The target is an anaerobic regulatory protein from Eubacteriales, a CRP/FNR family transcriptional regulator. The sequence shown may be just one domain of it.

Target: MKNEALFSMLTQEDRKFLKNHMEQRTYKKGEIIFTPLDQCNHLSIILDGEVKLCKYSADGQEQILSFLGVGDVFGEAIVFQGDPYVVTVIAERETTVQMIHRDVLLTLTQRNENFTLAFFQEFTKKIKLLNNKIEMLSLKNIKQKIARYLLNLSKEQRSSTIRLPYSKQKIAFLLGTSREVLSRNFSEMEREGYIQSKGRNIFLLNILELESIGIQ

Starting minibinder, 71 residues: MSIEEERKEIRKLYRRAIRELREKGFFGYVEGFASMYNNLMSPPGKSDEDREKKNKLAIRILKMLLKVLDN

This is the structural model for those sequences.
Amino acid sequence: MKNEALFSMLTQEDRKFLKNHMEQRTYKKGEIIFTPLDQCNHLSIILDGEVKLCKYSADGQEQILSFLGVGDVFGEAIVFQGDPYVVTVIAERETTVQMIHRDVLLTLTQRNENFTLAFFQEFTKKIKLLNNKIEMLSLKNIKQKIARYLLNLSKEQRSSTIRLPYSKQKIAFLLGTSREVLSRNFSEMEREGYIQSKGRNIFLLNILELESIGIQ
Amino acid sequence: MSIEEERKEIRKLYRRAIRELREKGFFGYVEGFASMYNNLMSPPGKSDEDREKKNKLAIRILKMLLKVLDN
């Protein structure tokens, strides 16, 4: 999601204040941006590139929790407390991050109501994404997960012909399954006449039956 | 709506928002929201006009958050 809302409503004076107090840094592919050893004192905004948010098991196995792209923010939930990051943040490719110190955020929220509302909108958007993820993870049937995911995309794109925004590997991750299981279920649903796929384009052949699969 | 009525509405909405955040397990968001919200509402406004302005902003923020939490 792009972060135009945070900046579009600033006065000229607030833009100058923010510009004089923000930092910008560029990271190479694979570079670690933050770890749980770092205190979170900044709101971070991705201006270009992509990062992954990860945890590591005791044996060093990487667990990817999320990918963030241009316009996405991180640190918003903990910046005002100054707690350590709970994940490792790694650049997936060359990435430019804009960083706004907690004190600058506090000053802007005290003097600019529109910035305050925009910041809380970013907060609520994250809560909405977490709610959707919790709901998706509670579904037990892979076909239910796929049907729900495809119907949500159809709603977002306002079309019964949709384009998948990610690879099958990333979609499998988002639905809590393996690439193999996802691919098998796509093929089964195609054989059963619910969908037809060509590359990343998916044609939803029977929306009512897909809704029936996804409800329960 | 009087200032006192606005305060009663705010307390009701705030308690509900905090409760719903906790029930969903969003504990980091509880503390982050509380910290930011307290910064916004402190110190209280110097005039009745300033206090009403802060109260209306607080109500908008709380209703926006509850709208997302209730869905």
């Amino acid at each position: 999601m792009k972060n135009e809302a945070l900046f579009s409503m600033l006065t000229q004076e607030d833009r100058k204040f923010l510009k004089n107090h923000m930092e910008q840094r560029t990271y190479k592919k694979g570079e670690i941006i933050f770890t749980p050893l770092d205190q979170c004192n900044h709101l971070s905004i991705i201006l270009d590139g992509e990062v992954k948010l990860c945890k590591y098991s005791a044996d060093g196995q990487e667990q990817i929790l999320s990918f963030l792209g241009v316009g996405d923010v991180f640190g918003e939930a903990i910046v005002f407390q100054g707690d350590p990051y709970v994940v490792t943040v790694i650049a997936e490719r060359e990435t430019t991050v804009q960083m706004i110190h907690r004190d600058v955020l506090l000053t802007l929220t005290q003097r600019n109501e529109n910035f305050t509302l925009a910041f809380f909108q970013e907060f609520t958007k994250k809560i909405k994404l977490l709610n959707n993820k919790i709901e998706m993870l509670s579904l037990k049937n892979i076909k239910q997960k796929i049907a729900r995911y495809l119907l949500n995309l159809s709603k977002e794109q306002r079309s019964s012909t949709i384009r998948l925004p990610y690879s099958k590997q990333k979609i499998a991750f988002l639905l809590g399954t393996s690439r193999e299981v996802l691919s098998r279920n796509f093929s089964e649903m195609e054989r059963e006449g619910y969908i037809q796929s060509k590359g990343r384009n998916i044609f939803l052949l029977n929306i009512l039956e897909l809704e029936s699969i996804g409800i329960q | 709506m009087s200032i006192e009525e606005e305060r009663k509405e705010i307390r009701k909405l705030y308690r509900r928002a905090i409760r719903e955040l906790r029930e969903k397990g969003f504990f980091g968001y509880v503390e982050g929201f509380a910290s930011m919200y307290n910064n916004l509402m402190s110190p209280p406004g110097k005039s009745d006009e300033d206090r009403e302005k802060k109260n209306k902003l607080a109500i908008r923020i709380l209703k926006m958050l509850l709208k997302v939490l209730d869905n």

The site combines a largely hydrophobic helical surface, including target F80, F120, F123 and I127, with polar side chains and nearby loop residues. All structures and binding effects here come from prediction rather than measurement.

Each mutant is made from the parent sequence, the best design so far. Mutated positions are always the binder's, and the residues they touch are the target's.

Q: E31, in helix 2, hydrogen-bonds to target Q81 and lies near the like-charged D83. Does E to D at position 31 improve predicted affinity?

A: No, it is steady, and the parent sequence stays. The shorter acid only grazes Q81, suggesting that the hydrogen bond is dispensable.

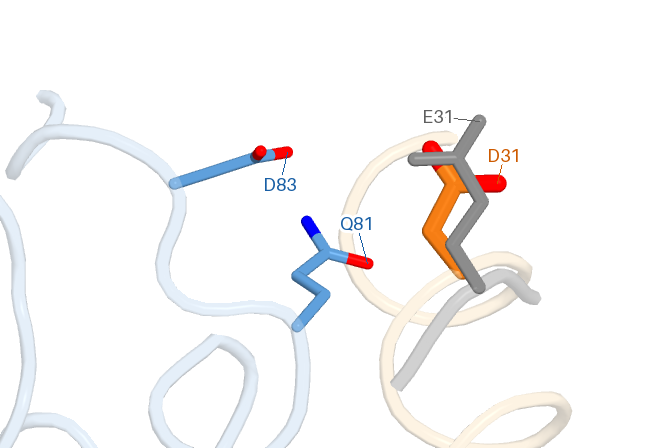
E to D at position 31 near target Q81 and D83, with the old side chain gray, the new one orange and target residues blue. Throughout, dashed lines are the polar contacts of just the one model drawn; a bond that most other predictions lack is treated as absent in the text.

Q: R60, in helix 3, brushes target L117. Does R to Q at position 60, with E to D at position 31 again, strengthen, weaken or preserve binding?

A: Preserves it, by this estimate. Q60 rests against L117, while binder N39 loses its hydrogen bond to target Q110. Small gains and losses may cancel, and neither mutation is kept.

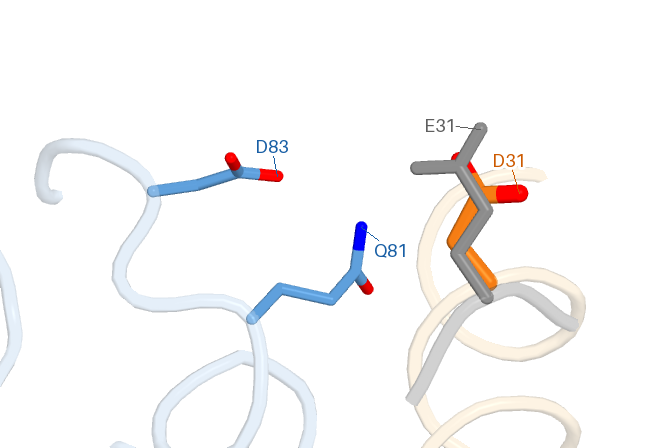
E to D at position 31, with target Q81 and D83.

Q: L21 in helix 1 grazes target I127, and K53 in helix 3 grazes E113. How does L to F at position 21 plus K to I at position 53 compare with the parent sequence?

A: It falls short in predicted affinity, with no reliable binding pose. The ring may crowd its neighbors, or isoleucine may suit the acidic E113 poorly.

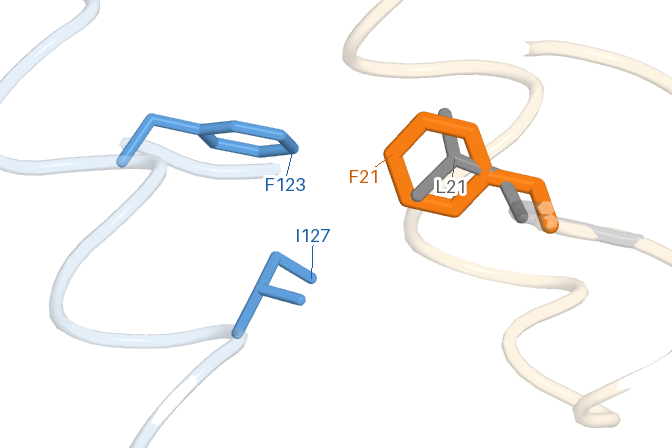
L to F at position 21, with target F123 and I127.

Q: In helix 3, I61 contacts target F120 and L65 contacts T124. Do I to V at position 61 and L to Q at position 65 improve affinity?

A: No, predicted affinity drops, and the binder's placement is uncertain. One side chain shrinks and the other turns polar, probably thinning the hydrophobic contact.

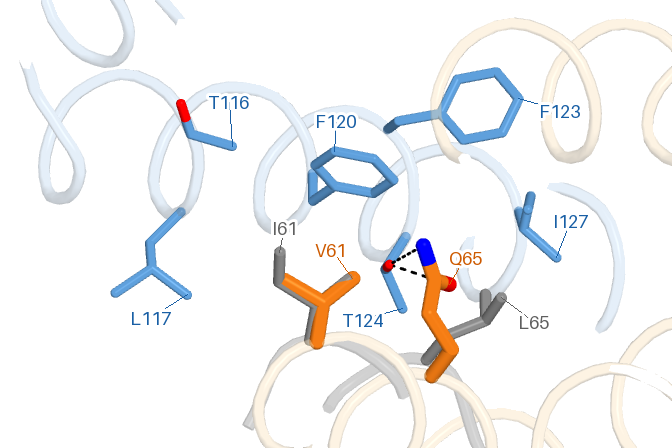
I to V at position 61 and L to Q at position 65, with target F120 and T124.

Q: S35, in helix 2, makes slight contact with target F80. What is your estimate for S to A at position 35?

A: Predicted binding is preserved, and the parent sequence stands. Alanine nestles against F80 and Q81, but hydrogen bonds to target E76, Q110 and N131 disappear elsewhere. The serine hydroxyl seems unnecessary.

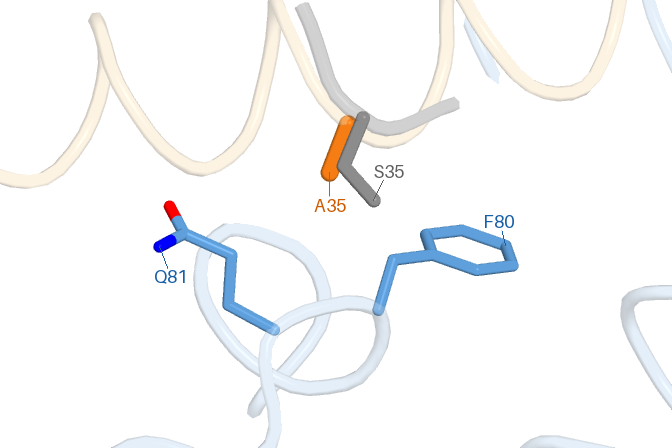
S to A at position 35, with target F80 and Q81.

Q: Beside L65 on target T124, V68 touches T124, I127 and K128, and its backbone hydrogen-bonds to N131. How does L to Y at position 65 with V to N at position 68 compare?

A: It is predicted to bind less well, and no convincing pose emerges. This end of helix 3 may need aliphatic side chains, though either mutation could be responsible.

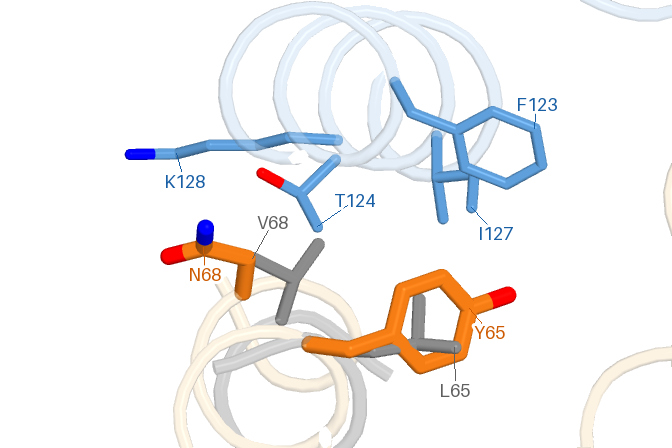
L to Y at position 65 and V to N at position 68, overlaid on the earlier pose near target T124, I127 and K128.

Q: E31 bonds to target Q81, and L69 in helix 3 skims I127 and N131. Is affinity improved by E to S at position 31 and L to H at position 69?

A: No, computed affinity drops, leaving the pose in doubt. Position 31 tolerates aspartate, which casts some suspicion on the polar histidine near I127, but serine is not tested alone.

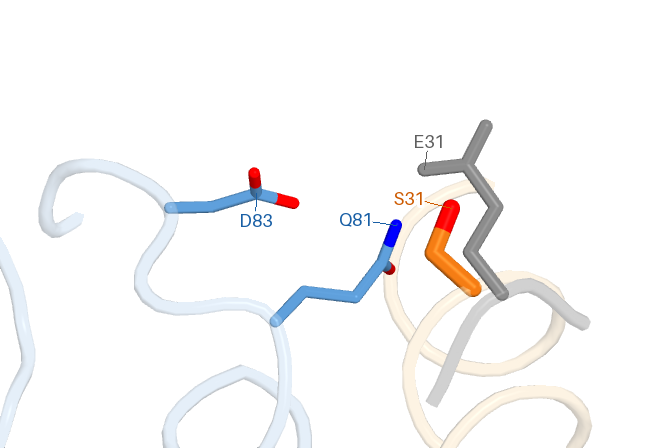
E to S at position 31, with target Q81 and D83.

Q: L21 has only a glancing contact with target I127. Does L to R at position 21 strengthen, weaken or preserve binding?

A: Weakens it, by this estimate, with no dependable pose. So small a contact does not explain the loss. Leucine may support the binder's own fold, which would also fit the phenylalanine mutant.

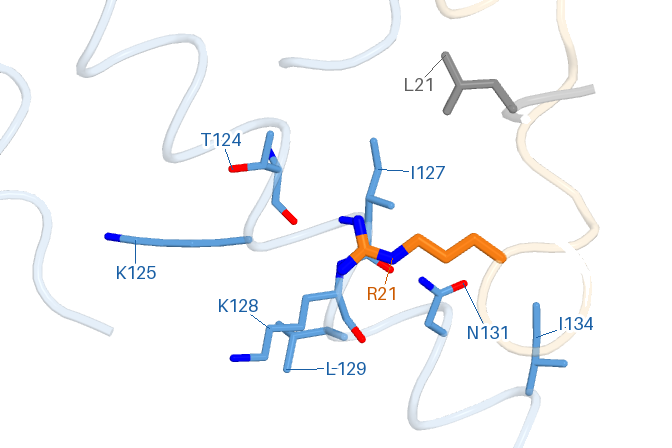
L to R at position 21, overlaid on the earlier pose near target I127, K128 and N131.

Q: R60 just reaches target L117. How does R to I at position 60 compare with the parent sequence?

A: It matches it closely in predicted affinity and is not kept. Isoleucine also just reaches L117, so the added hydrophobicity probably has little to act on.

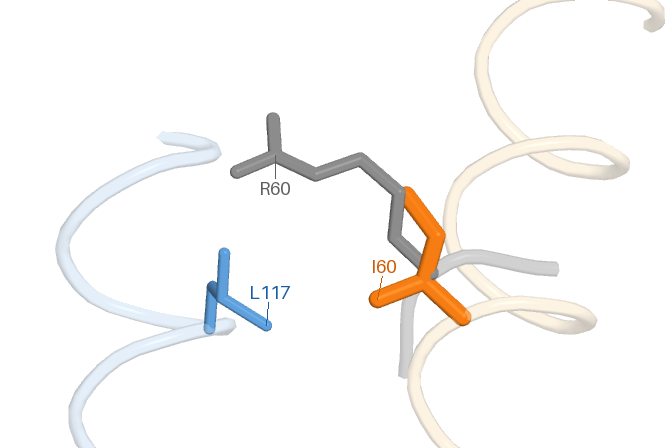
R to I at position 60, with target L117.

Q: F26, in the loop after helix 1, covers target I127, L130, N131 and I134. Does F to R at position 26 improve affinity?

A: No, modelled affinity drops, and the binder has no clear placement. A charged side chain is probably a poor substitute for a ring on this mostly nonpolar patch.

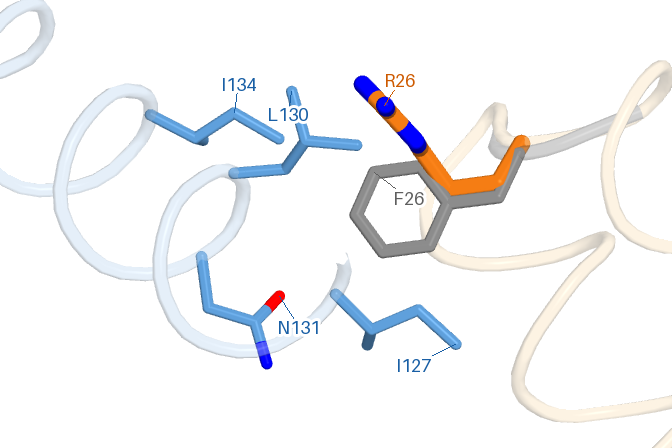
F to R at position 26, overlaid on the earlier pose near target I127, L130, N131 and I134.

Q: Y29, in helix 2, hydrogen-bonds to target E76 and touches A77, F123, K126, I127 and L130. M64, in helix 3, meets F120, Q121 and T124. What do you expect from Y to I at position 29 with M to F at position 64?

A: Weaker predicted binding, without a trustworthy pose. Isoleucine lacks tyrosine's reach and hydroxyl, and phenylalanine lacks methionine's flexibility, so either could spoil the fit.

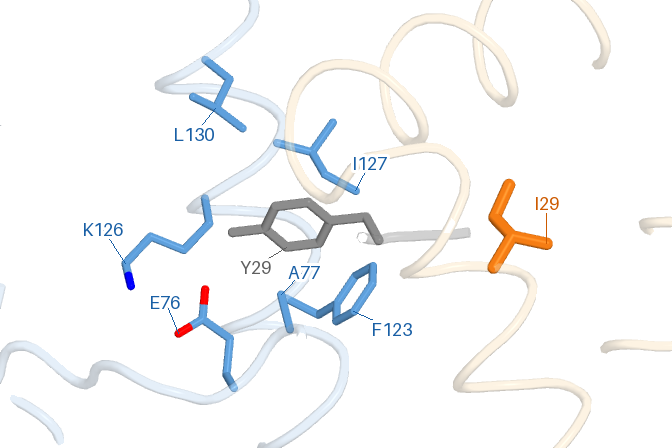
Y to I at position 29, overlaid on the earlier pose near target E76, F123, I127 and L130.

Q: L57, in helix 3, lies against target E113 and L117. How does L to W at position 57 compare?

A: It falls short of the parent sequence in the prediction, and its pose is unresolved. The indole may be too large for the space leucine fills.

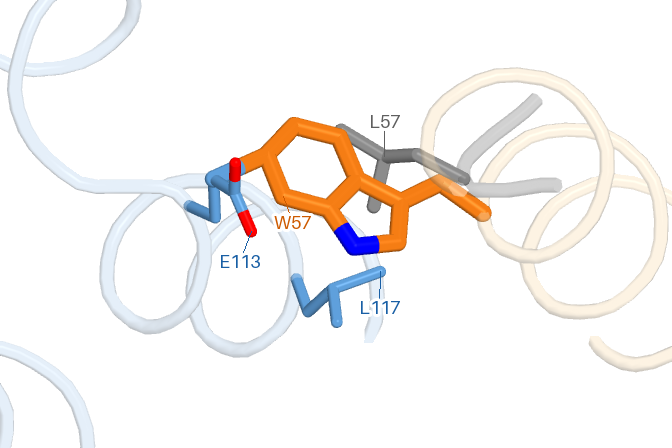
L to W at position 57, with target E113 and L117.

Q: R60 brushes target L117, and I61 sits on F120. Do R to K at position 60 and I to M at position 61 improve affinity?

A: Yes, predicted affinity improves, and this mutant becomes the parent sequence. K60 settles onto L117 and M61 keeps the F120 contact. Binder L65 now reaches F120 too, and K24 hydrogen-bonds to target N131 while V68 loses that bond. Flexible methionine may let helix 3 seat better, but neither mutation is isolated.

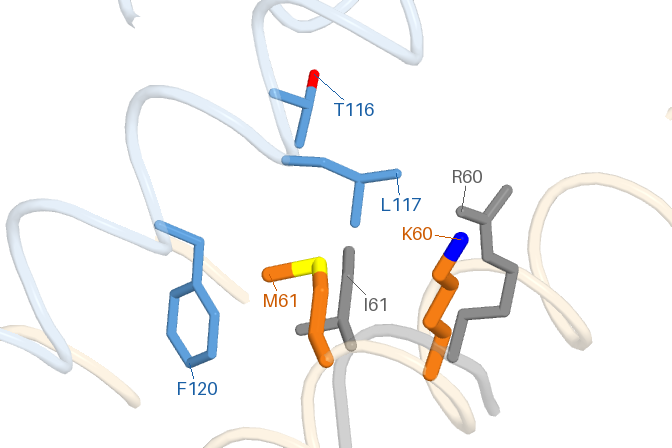
R to K at position 60 and I to M at position 61, with target L117 and F120.

Q: N39, in helix 2, touches target L106 and makes a backbone hydrogen bond to Q110, while K53 has no steady partner. What is your estimate for N to H at position 39 with K to R at position 53?

A: Binding strengthens, by this estimate, and both mutations carry forward. H39 keeps the Q110 bond, packs against F80, L106 and Q110, and adds hydrogen bonds to T109 and the L106 backbone. R53 forms a salt bridge with E113. Both plausibly help, with histidine's polar ring well suited to this mixed surface.

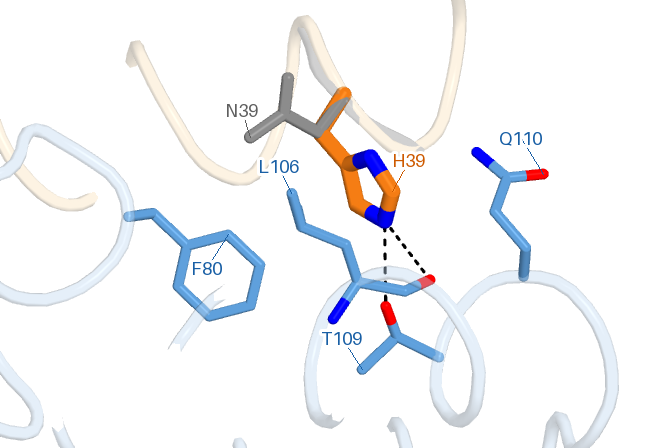
N to H at position 39, with target F80, L106, T109 and Q110.

Q: F33, in helix 2, meets target F120 and F123, and L57 meets E113 and L117. How does F to M at position 33 with L to K at position 57 compare?

A: It falls far short in predicted affinity, with no credible pose. Losing ring-to-ring packing could be costly, as could placing a charge against L117, even with E113 nearby.

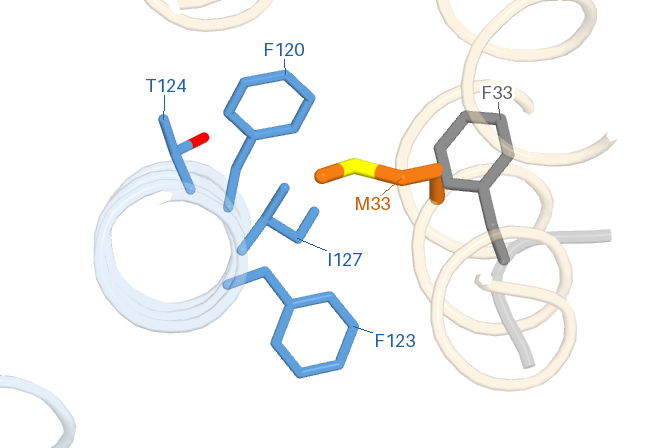
F to M at position 33, with target F120 and F123.

Q: K24, in helix 1, hydrogen-bonds to target N131, and M36, in helix 2, contacts F80, F119, F120 and F123. Do K to N at position 24 and M to F at position 36 improve affinity?

A: No, predicted affinity drops. N24 loses the bond and only skims N131 and I134, while F36 misses F123. Asparagine may be too short, or the ring too rigid for this aromatic cluster.

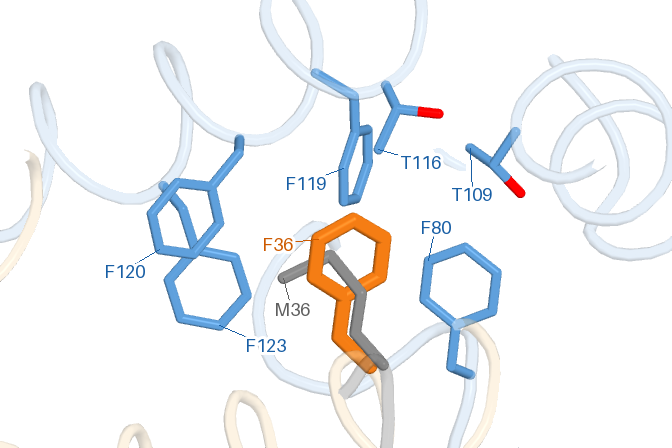
M to F at position 36, with target F80, F119, F120 and F123.

Q: G28, in helix 2, hardly contacts target A77 and Q81. Does G to I at position 28 strengthen, weaken or preserve binding?

A: Strengthens it, by this estimate, giving a new parent sequence. Isoleucine packs against the loop residues A77, I78 and V86, apparently covering a hydrophobic patch that glycine leaves open.

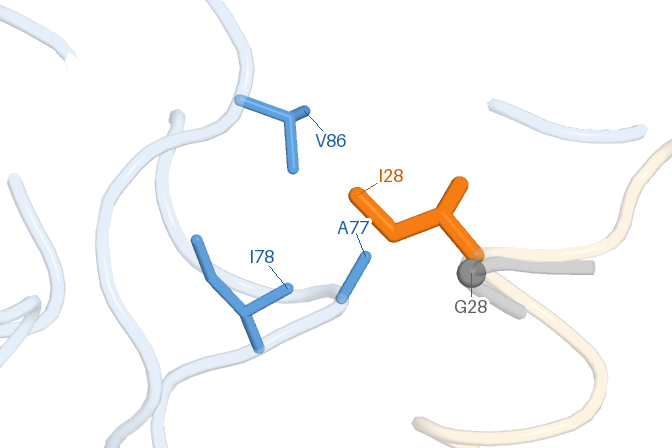
G to I at position 28, with target A77, I78 and V86.

Q: L57 touches target E113 and L117, and K60 also rests on L117. How does L to Y at position 57 with K to R at position 60 compare?

A: It falls far short of the parent sequence in predicted affinity. R60 still touches L117, and Y57 even adds a hydrogen bond to T116. However, helix 2 loses contacts, including the bond from H39 to the target's L106 backbone. As with tryptophan, a bulky ring may disturb the fit, though arginine could contribute.

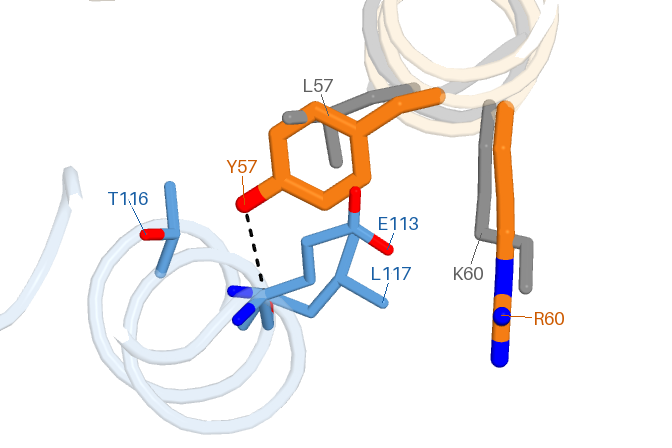
L to Y at position 57 and K to R at position 60, with target E113, T116 and L117.

The best design overall carries I28, H39, R53, K60 and M61. It is predicted to bind far better than the starting design, with a confidently modelled interface.

Final sequence: MSIEEERKEIRKLYRRAIRELREKGFFIYVEGFASMYNHLMSPPGKSDEDRERKNKLAIKMLKMLLKVLDN

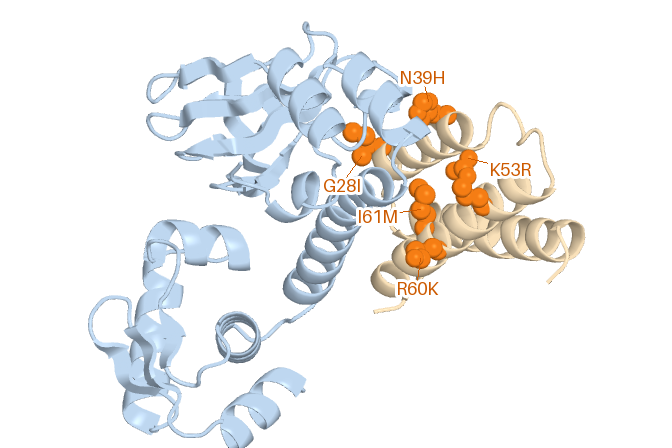
The final complex, with the target pale blue, the binder pale orange and side chains that differ from the start as orange spheres.

The predictions favor a binder with a broad hydrophobic face: aromatic F26, Y29 and F33 along the target helix from F120 to I134, flexible M36, M61 and M64 around target F120, and aliphatic L57, L65 and V68 along helix 3. Binder I28 extends that face onto the target's loop patch. At the edges, they favor H39 bonding to target L106, T109 and Q110, R53 pairing with E113, and K24 reaching N131. Much of this evidence comes from paired mutations, so individual contributions remain uncertain.

Binder positions 31, 35 and 60 tolerate some variation. The predictions argue against replacing L21, putting large rings at position 57, or introducing charged or polar side chains into the hydrophobic face.